# A nanobody against a phage protein

Target phage protein: MLFMEQIKLSVCGADIVFEPNQTAYNKLINEMAMDNKVAPANNYLMRIVTPETKEALVDVLKRPGAALQLVSKVNDIYAPELEIEVKN

Starting nanobody, numbered sequentially along its chain: QVQLQESGGGLVQAGGSLRLSCTTSGRTFGVTLLSWFRQAPGEEREFVGAILKINGRTYYADSVKGRFTISRDNAKNTFYLQMNSLKTEDTAVYYCAADRGSSSPSKEEGYAYWGQGTQVTVSS

Predicted structure:
Amino acid sequence: MLFMEQIKLSVCGADIVFEPNQTAYNKLINEMAMDNKVAPANNYLMRIVTPETKEALVDVLKRPGAALQLVSKVNDIYAPELEIEVKN
Amino acid sequence: QVQLQESGGGLVQAGGSLRLSCTTSGRTFGVTLLSWFRQAPGEEREFVGAILKINGRTYYADSVKGRFTISRDNAKNTFYLQMNSLKTEDTAVYYCAADRGSSSPSKEEGYAYWGQGTQVTVSS
Repeated sequence: MLFMEQIKLSVCGADIVFEPNQTAYNKLINEMAMDNKVAPANNYLMRIVTPETKEALVDVLKRPGAALQLVSKVNDIYAPELEIEVKN
Repeated sequence: QVQLQESGGGLVQAGGSLRLSCTTSGRTFGVTLLSWFRQAPGEEREFVGAILKINGRTYYADSVKGRFTISRDNAKNTFYLQMNSLKTEDTAVYYCAADRGSSSPSKEEGYAYWGQGTQVTVSS
């Protein structure tokens, strides 16, 4: 069961397409720390962007704060909060 | 835009415990850190601790490490400060805060959104 979902975003007038995967996601989670956030975020986005929209991503990433905002939006779709209950 | 509201402050005896809550609402887009600060009269706001939204890692100021614990309940859009072994020096107004991708995570200048504050008073 290999299902690759595309996440298509319009960012500052440019179309950017991402294909997240568990390996890239787990690497992002493991690298992120209070004083090391931007570099892991940039690396993650570059790993999952489609080749066709990679240049558009590079241009957007020149903007301060873009990487963290994009990661947040991608993960709201790719890794939404689960509803978890404790049972007896 | 993120709105933050603290609750749970009060009067407690030294050695006691208290749990503060911070309810978040609005768009959390771009928020990476949820933090607690405190301010005693005539002092600057002091970093207490933070939780990193994406992976749940927690960080604490040396003065509270081992006594205070931060946690989240994502279903309630709330994060908490559990304060144990309280000392009179912990008396302060406690604020919750959220960043906007800040490079200064232990400084108040690194946070864009703030609650109104809740008073914690520790008596001997």

All structures and outcomes here come from prediction, and none has been measured.

## CDR1 and CDR3 along the target surface

Trial 1 introduces T28L and T32Y, and predicted binding is much stronger. The binder's Thr32 rests against target Lys37 and Leu68. Tyrosine keeps those contacts, reaches target Met32 and hydrogen-bonds to the Leu68 backbone, a plausible fit for a ring with a polar tip. Binder Gly30 also gains a backbone hydrogen bond to target Ser72, and framework Arg72 a salt bridge to target Glu81. Position 28 makes no lasting contact before or after, so tyrosine is the likelier contributor, though it is not tested alone. This design becomes the reference, on which further substitutions are made.

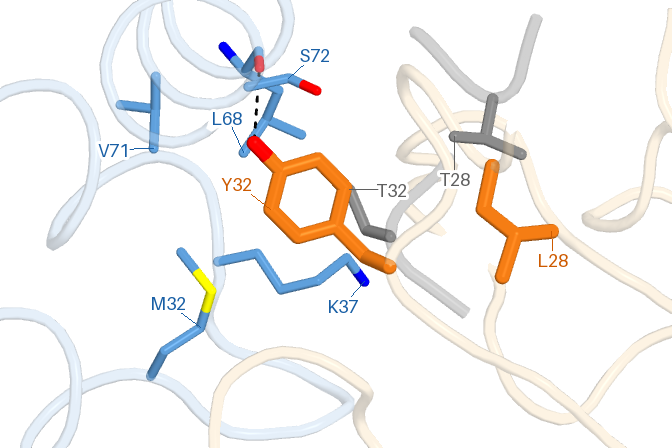
T32Y and T28L with target Met32, Lys37 and Leu68, showing old side chains in gray, new ones in orange and target residues in blue. The close-ups each come from a single predicted structure, whose polar contacts are dashed; the text goes by what most predictions agree on, which may be fewer bonds.

Trial 2 makes S102V and P105G in CDR3, and predicted binding is essentially unchanged. The backbone hydrogen bond from position 102 to target Lys37 disappears, and Gly105 gives up most of proline's packing against target Met34 and Asp35. Binder Ser103 takes over the bond to Lys37, which may compensate. The reference stays.

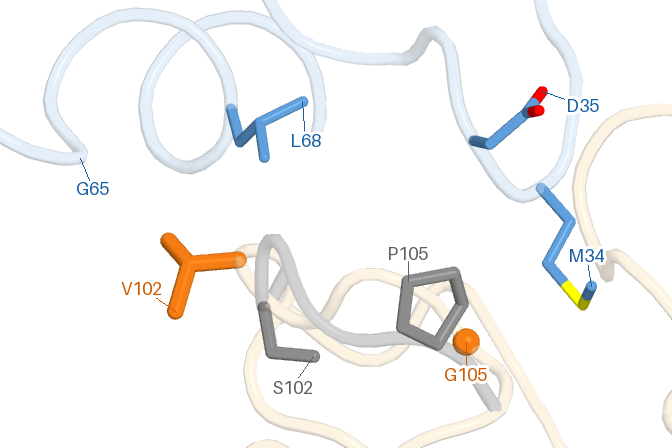
P105G and S102V with target Met34, Asp35, Gly65 and Leu68.

Trial 3, F29I with G101Q, gives a much poorer predicted binder. The binder's Phe29 lies against target Ser72 and Lys73, whereas isoleucine only grazes Ser72 and Asp76. In CDR3, Gln101 meets target Leu68 more fully than glycine does. Either the lost ring or the lost glycine flexibility could be responsible, and neither substitution is kept.

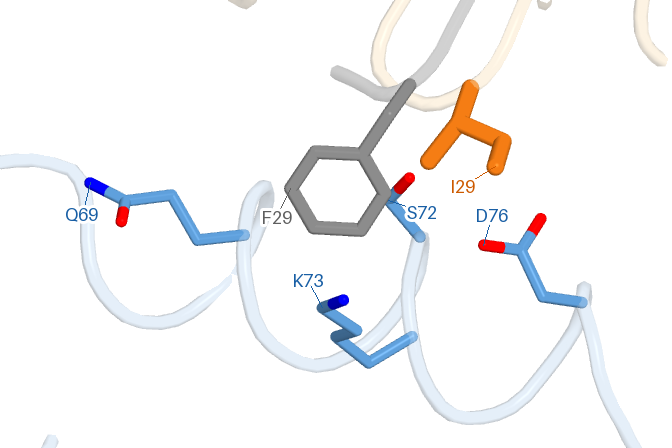
F29I with target Gln69, Ser72, Lys73 and Asp76.

Trial 4 combines F29S and P105G, and the design is more likely to bind, by the model. Both positions exchange packing for hydrogen bonds. Binder Ser29 gives up the ring's contacts with target Ser72 and Lys73 and bonds to Asp76, while the Gly105 backbone bonds to target Asp35. Carboxylates are good partners for a hydroxyl or for a backbone NH, which proline lacks, and this may explain the gain. Both substitutions enter the reference.

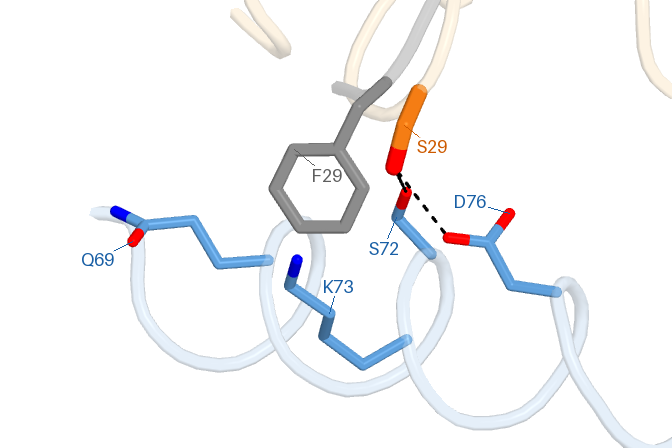
F29S with target Ser72, Lys73 and Asp76.

## Around target Ser72, Asp76 and Met34

With S29L and L33I in trial 5, predicted binding is much weaker. Binder Leu29 lies against target Ser72, Lys73 and Asp76, but its side chain cannot replace serine's hydrogen bond. Binder Ile33 keeps leucine's contact with target Met34 and adds Lys37, and binder Arg27 gains a salt bridge to Asp76. The added contacts do not explain the drop, though hydrocarbon beside a carboxylate may contribute.

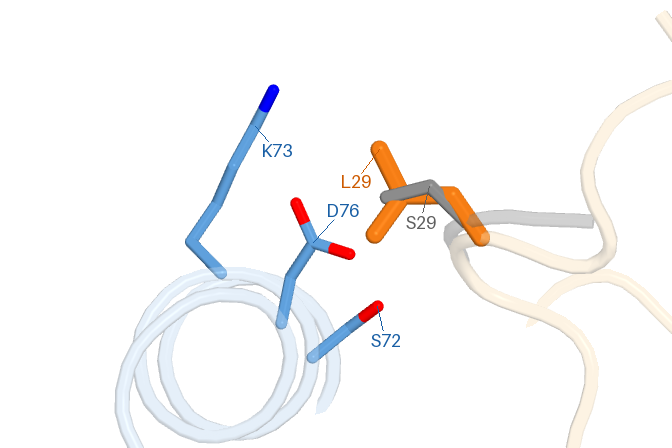
S29L with target Ser72, Lys73 and Asp76.

Trial 6 pairs S29L with Y32T and yields a far poorer predicted binder. Leucine again trades the bond to target Asp76 for packing. Threonine still touches target Lys37 and Leu68 but loses Met32 and the bonds to the Leu68 and Ser72 backbones. The framework's salt bridge to target Glu81 also goes, and a new one from binder Asp99 to Lys37 apparently cannot compensate.

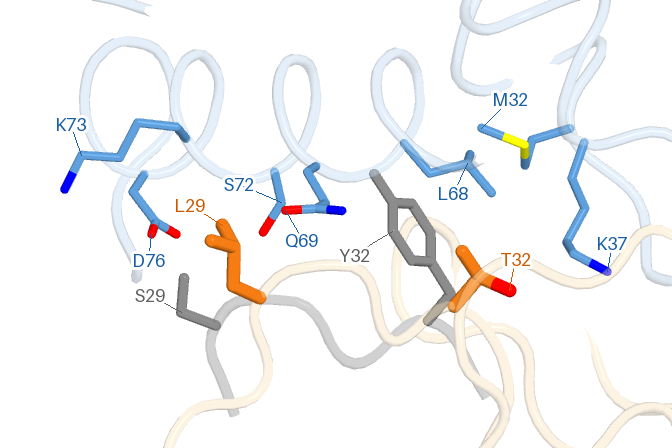
Y32T and S29L with target Met32, Lys37, Leu68, Ser72 and Asp76.

Trial 7 makes L33V, S104R and S106T, and the model rates the design less likely to bind. Binder Val33 retains target Met34 and adds Lys37. In CDR3, however, the serines' light contacts around target Asp35 vanish, as does the Gly105 hydrogen bond to it, suggesting that this stretch sits less snugly.

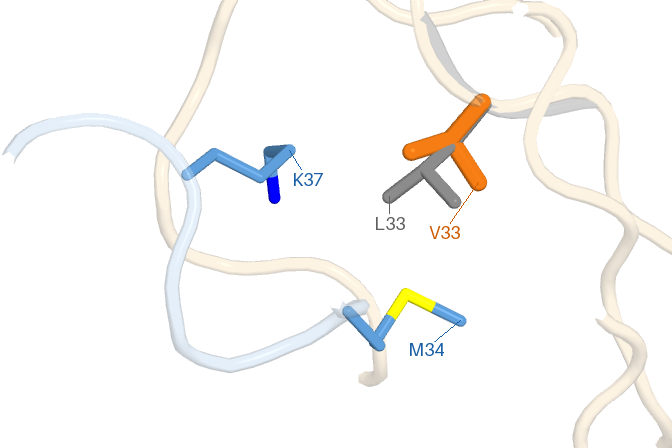
L33V with target Met34 and Lys37.

In trial 8, G30N and G105V leave predicted binding much weaker. Binder Asn30 still bonds to target Ser72, but its CDR1 neighbours rearrange: Ser29 switches from target Asp76 to Ser72, and Tyr32 loses its bond to the Ser72 backbone. Binder Val105 touches target Met34 instead of bonding to Asp35. Either site may need glycine's small size to keep these polar groups aligned.

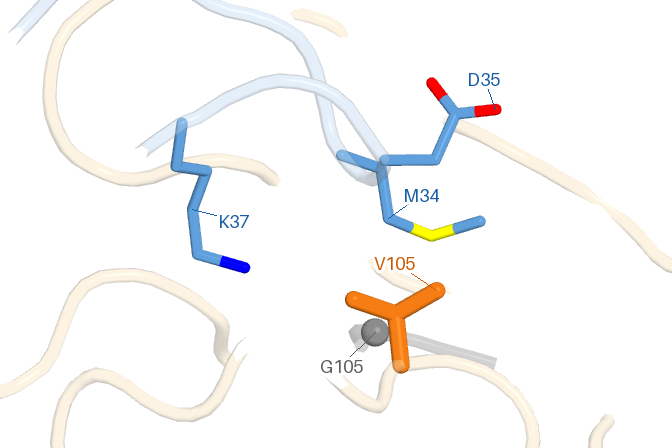
G105V with target Met34, Asp35 and Lys37.

## Between target Leu68 and the Met34 loop

Trial 9 brings together S29N, Y32I and G101V, producing a much poorer predicted binder. The binder's Ile32 touches target Met32, Lys37 and Leu68 as tyrosine does, but makes none of its hydrogen bonds. Binder Asn29 loses the bond to target Asp76, Val101 only brushes the surface around target Leu68, and the salt bridge to target Glu81 disappears. Packing alone seems a poor replacement for these polar contacts.

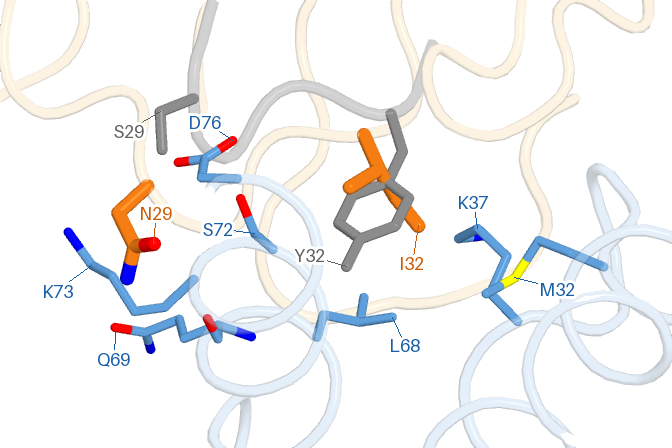
Y32I and S29N with target Met32, Lys37, Leu68, Ser72 and Asp76.

Trial 10 tests Y32V with S102H, and binding is far less likely, by the model. Valine loses target Met32 and tyrosine's bonds to the target backbone, while His102 has no stable partner. Target Lys37 is picked up by binder Asp99 and Ser103, but hydrogen bonds from binder Ser29, Gly30 and Arg57 are lost, so the disturbance appears to spread across CDR1 and into CDR2.

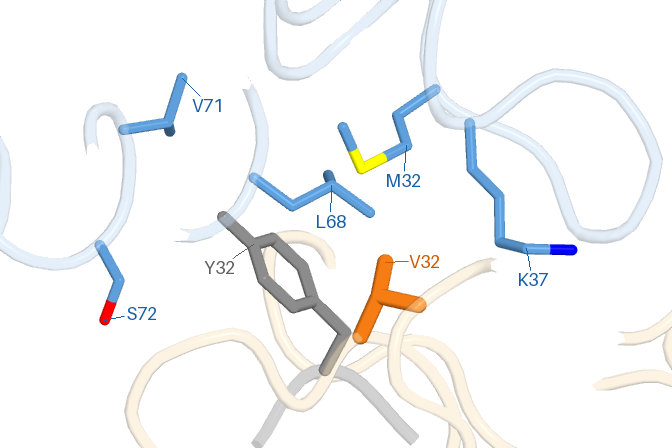
Y32V with target Met32, Lys37, Leu68 and Ser72.

Trial 11 introduces S29Q and Y59I, and predicted binding weakens sharply. Glutamine is polar, yet it only skims target Asp76, perhaps because it is too long to bond as serine does. In CDR2, Tyr59 covers target Ala33 and Met34 and bonds to the Met34 backbone, whereas isoleucine retains only the packing against Met34. Either loss could matter.

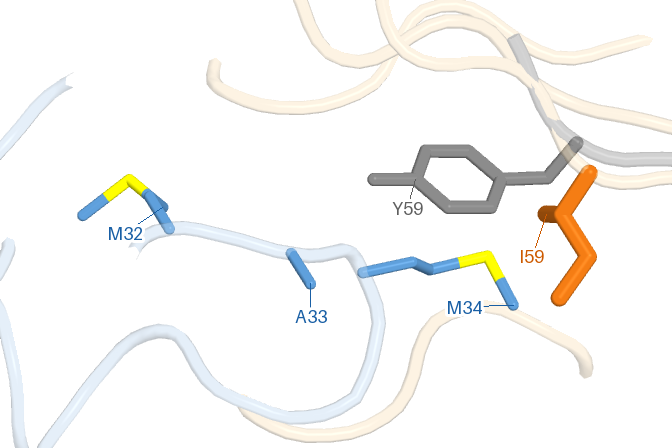
Y59I with target Met32, Ala33 and Met34.

Trial 12, G30Y with G101Y, gives a poorer predicted binder. Both rings find more surface than the glycines do, Tyr30 along target Gln69, Ser72 and Lys73, and Tyr101 along target Gly65, Leu68 and Gln69. However, the backbone bond to Ser72 passes from position 30 to binder Ser29, which releases target Asp76. The extra packing apparently does not pay for that rearrangement.

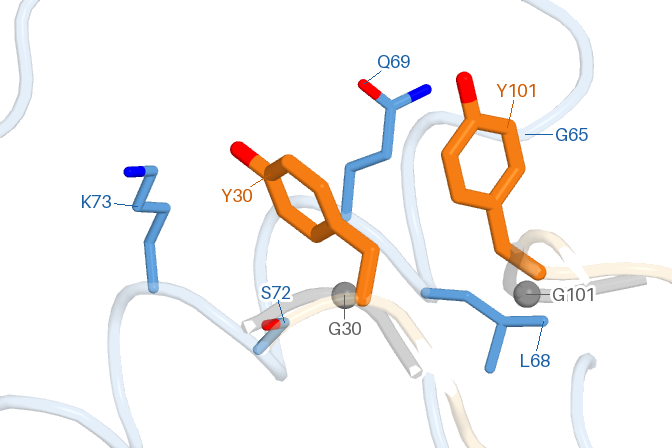
G30Y and G101Y with target Gly65, Leu68, Gln69, Ser72 and Lys73.

With Y32I, S103H and G105W, the design in trial 13 is much less likely to bind, by the model. Isoleucine touches target Leu68 and Ser72 without bonding to them and loses Met32 and Lys37. Binder His103 makes only glancing contact, like the serine before it, and Trp105 exchanges the bond to target Asp35 for packing against Met34. Binder Phe47, Ile54 and Ser102 also lose contacts, suggesting a wider misfit.

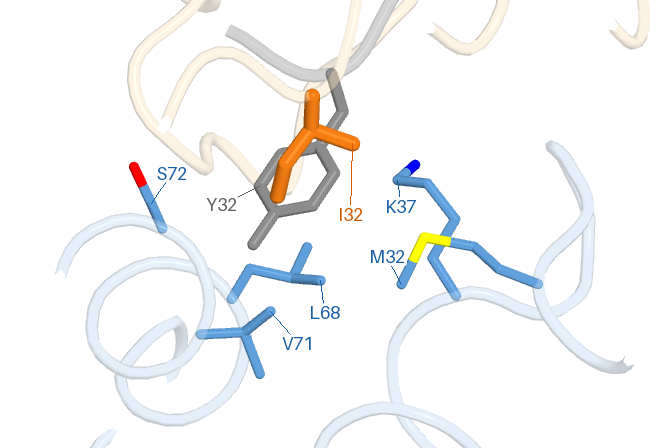
Y32I with target Met32, Lys37, Leu68 and Ser72.

Trial 14 makes S29N and G105L, and predicted binding is far weaker. Here asparagine preserves the hydrogen bond to target Asp76, so that bond alone is not enough. Suspicion falls more on binder Leu105, which sets a nonpolar side chain against target Asp35 where glycine offers a backbone hydrogen bond, although the two effects cannot be separated.

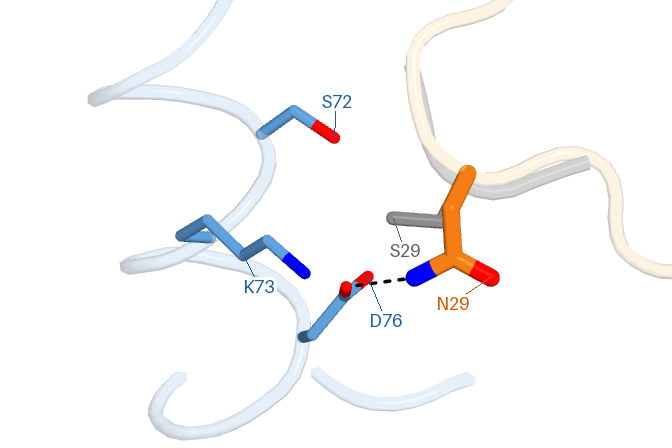
S29N with target Ser72, Lys73 and Asp76.

## CDR3 and CDR2 around target Met34 and Lys37

Trial 15 combines S102V, S106Y and G110A, and the result is a better predicted binder. The binder's Tyr106 lies against target Met34 and Asp35, which serine only grazes, and Val102 meets target Gln69. The bonds from position 102 to target Lys37 and from Gly105 to Asp35 go, but the backbones of binder Ser103 and Ser104 now engage Lys37. Position 110 has no lasting target contact either way. The gain plausibly reflects a reseating of CDR3, and all three substitutions join the reference.

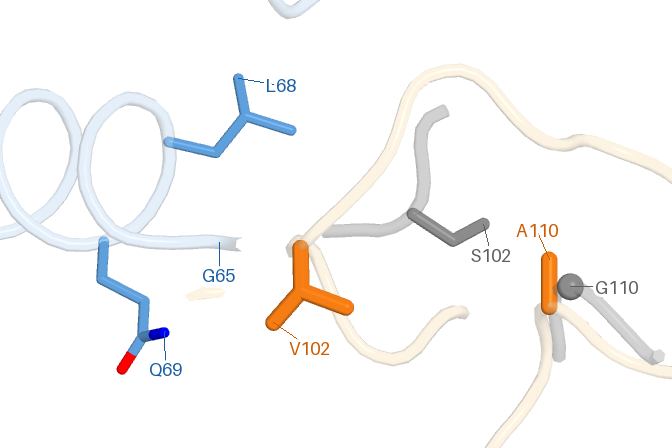
S102V and G110A with target Gly65, Leu68 and Gln69.

Trial 16 introduces L52W, R57F and Y106I, and the model finds binding far less likely. In the reference, binder Leu52 rests on target Met32 and Ala33, Arg57 bonds to the backbones of target Asn30 and Met32, and Tyr106 covers target Met34 and Asp35. The variant cannot be placed reliably on the target, so its contacts are unknown. Crowding by tryptophan and the loss of arginine's donors are only possible explanations.

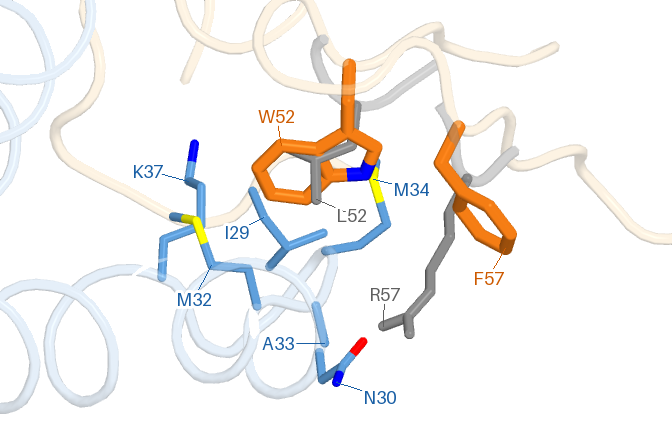
L52W and R57F with target Asn30, Met32 and Ala33.

Trial 17 makes S103W, S104H and Y106F, and predicted binding is much weaker. Binder Trp103 loses the backbone bond to target Lys37. Binder His104 keeps its own backbone bond to Lys37 and leans on target Val38, but lacks serine's bonds to the backbones of both. Phe106 keeps tyrosine's packing partners, so the replaced serines are the likelier cause.

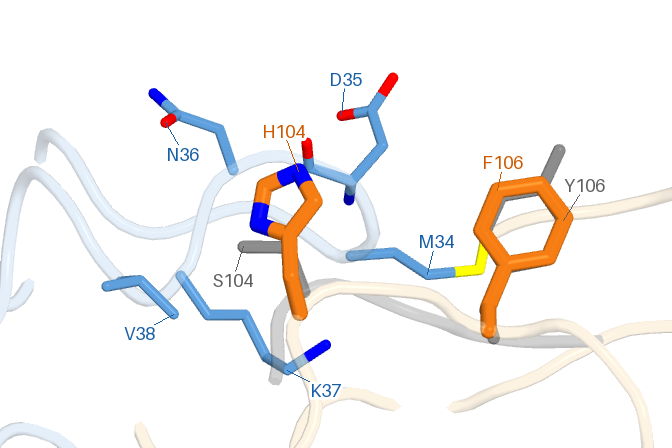
S104H and Y106F with target Met34, Asp35, Lys37 and Val38.

## The whole interface

The best design is that of trial 15, a far better predicted binder than the start. It carries T28L, F29S, T32Y, S102V, P105G, S106Y and G110A, and its interface is modelled with confidence.

Final sequence: QVQLQESGGGLVQAGGSLRLSCTTSGRLSGVYLLSWFRQAPGEEREFVGAILKINGRTYYADSVKGRFTISRDNAKNTFYLQMNSLKTEDTAVYYCAADRGVSSGYKEEAYAYWGQGTQVTVSS

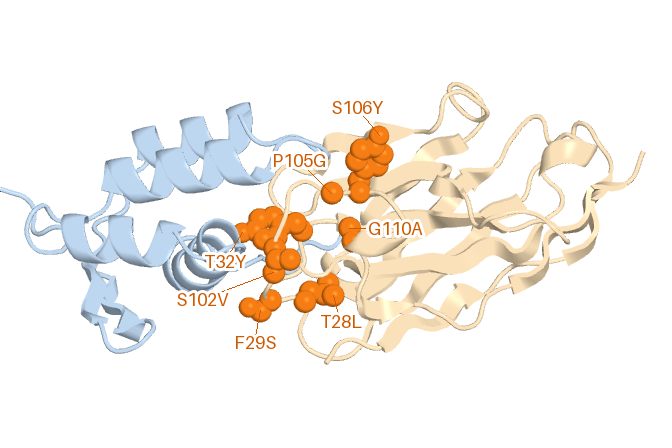
The final complex, with the target in pale blue, the binder in pale orange and side chains that differ from the start as orange spheres.

In CDR1, the predictions favor Tyr32, which both packs among target Met32, Lys37 and Leu68 and bonds to the helix backbone. Beside it they favor a small donor, Ser29, facing target Asp76, and Gly30 against target Ser72. In CDR3 they favor small residues, Ser103, Ser104 and Gly105, whose backbones bond to target Lys37, flanked by Val102 and Tyr106 for packing.

The target's stretch from Leu28 to Met34 is met by the binder's nonpolar Leu33, Phe47, Leu52 and Ile54, with Asn55, Arg57 and Tyr59 bonding to its backbone. These residues are less explored, and the predictions give no reason to replace them.

The choices to avoid are threonine or aliphatic residues at binder position 32, longer replacements for Ser29, β-branching at 33, and added bulk at 30, 101 or 103 to 105. Every substitution comes with others, so these preferences are inferences, but extra packing bought at the cost of a hydrogen bond repeatedly accompanies weaker predicted binding.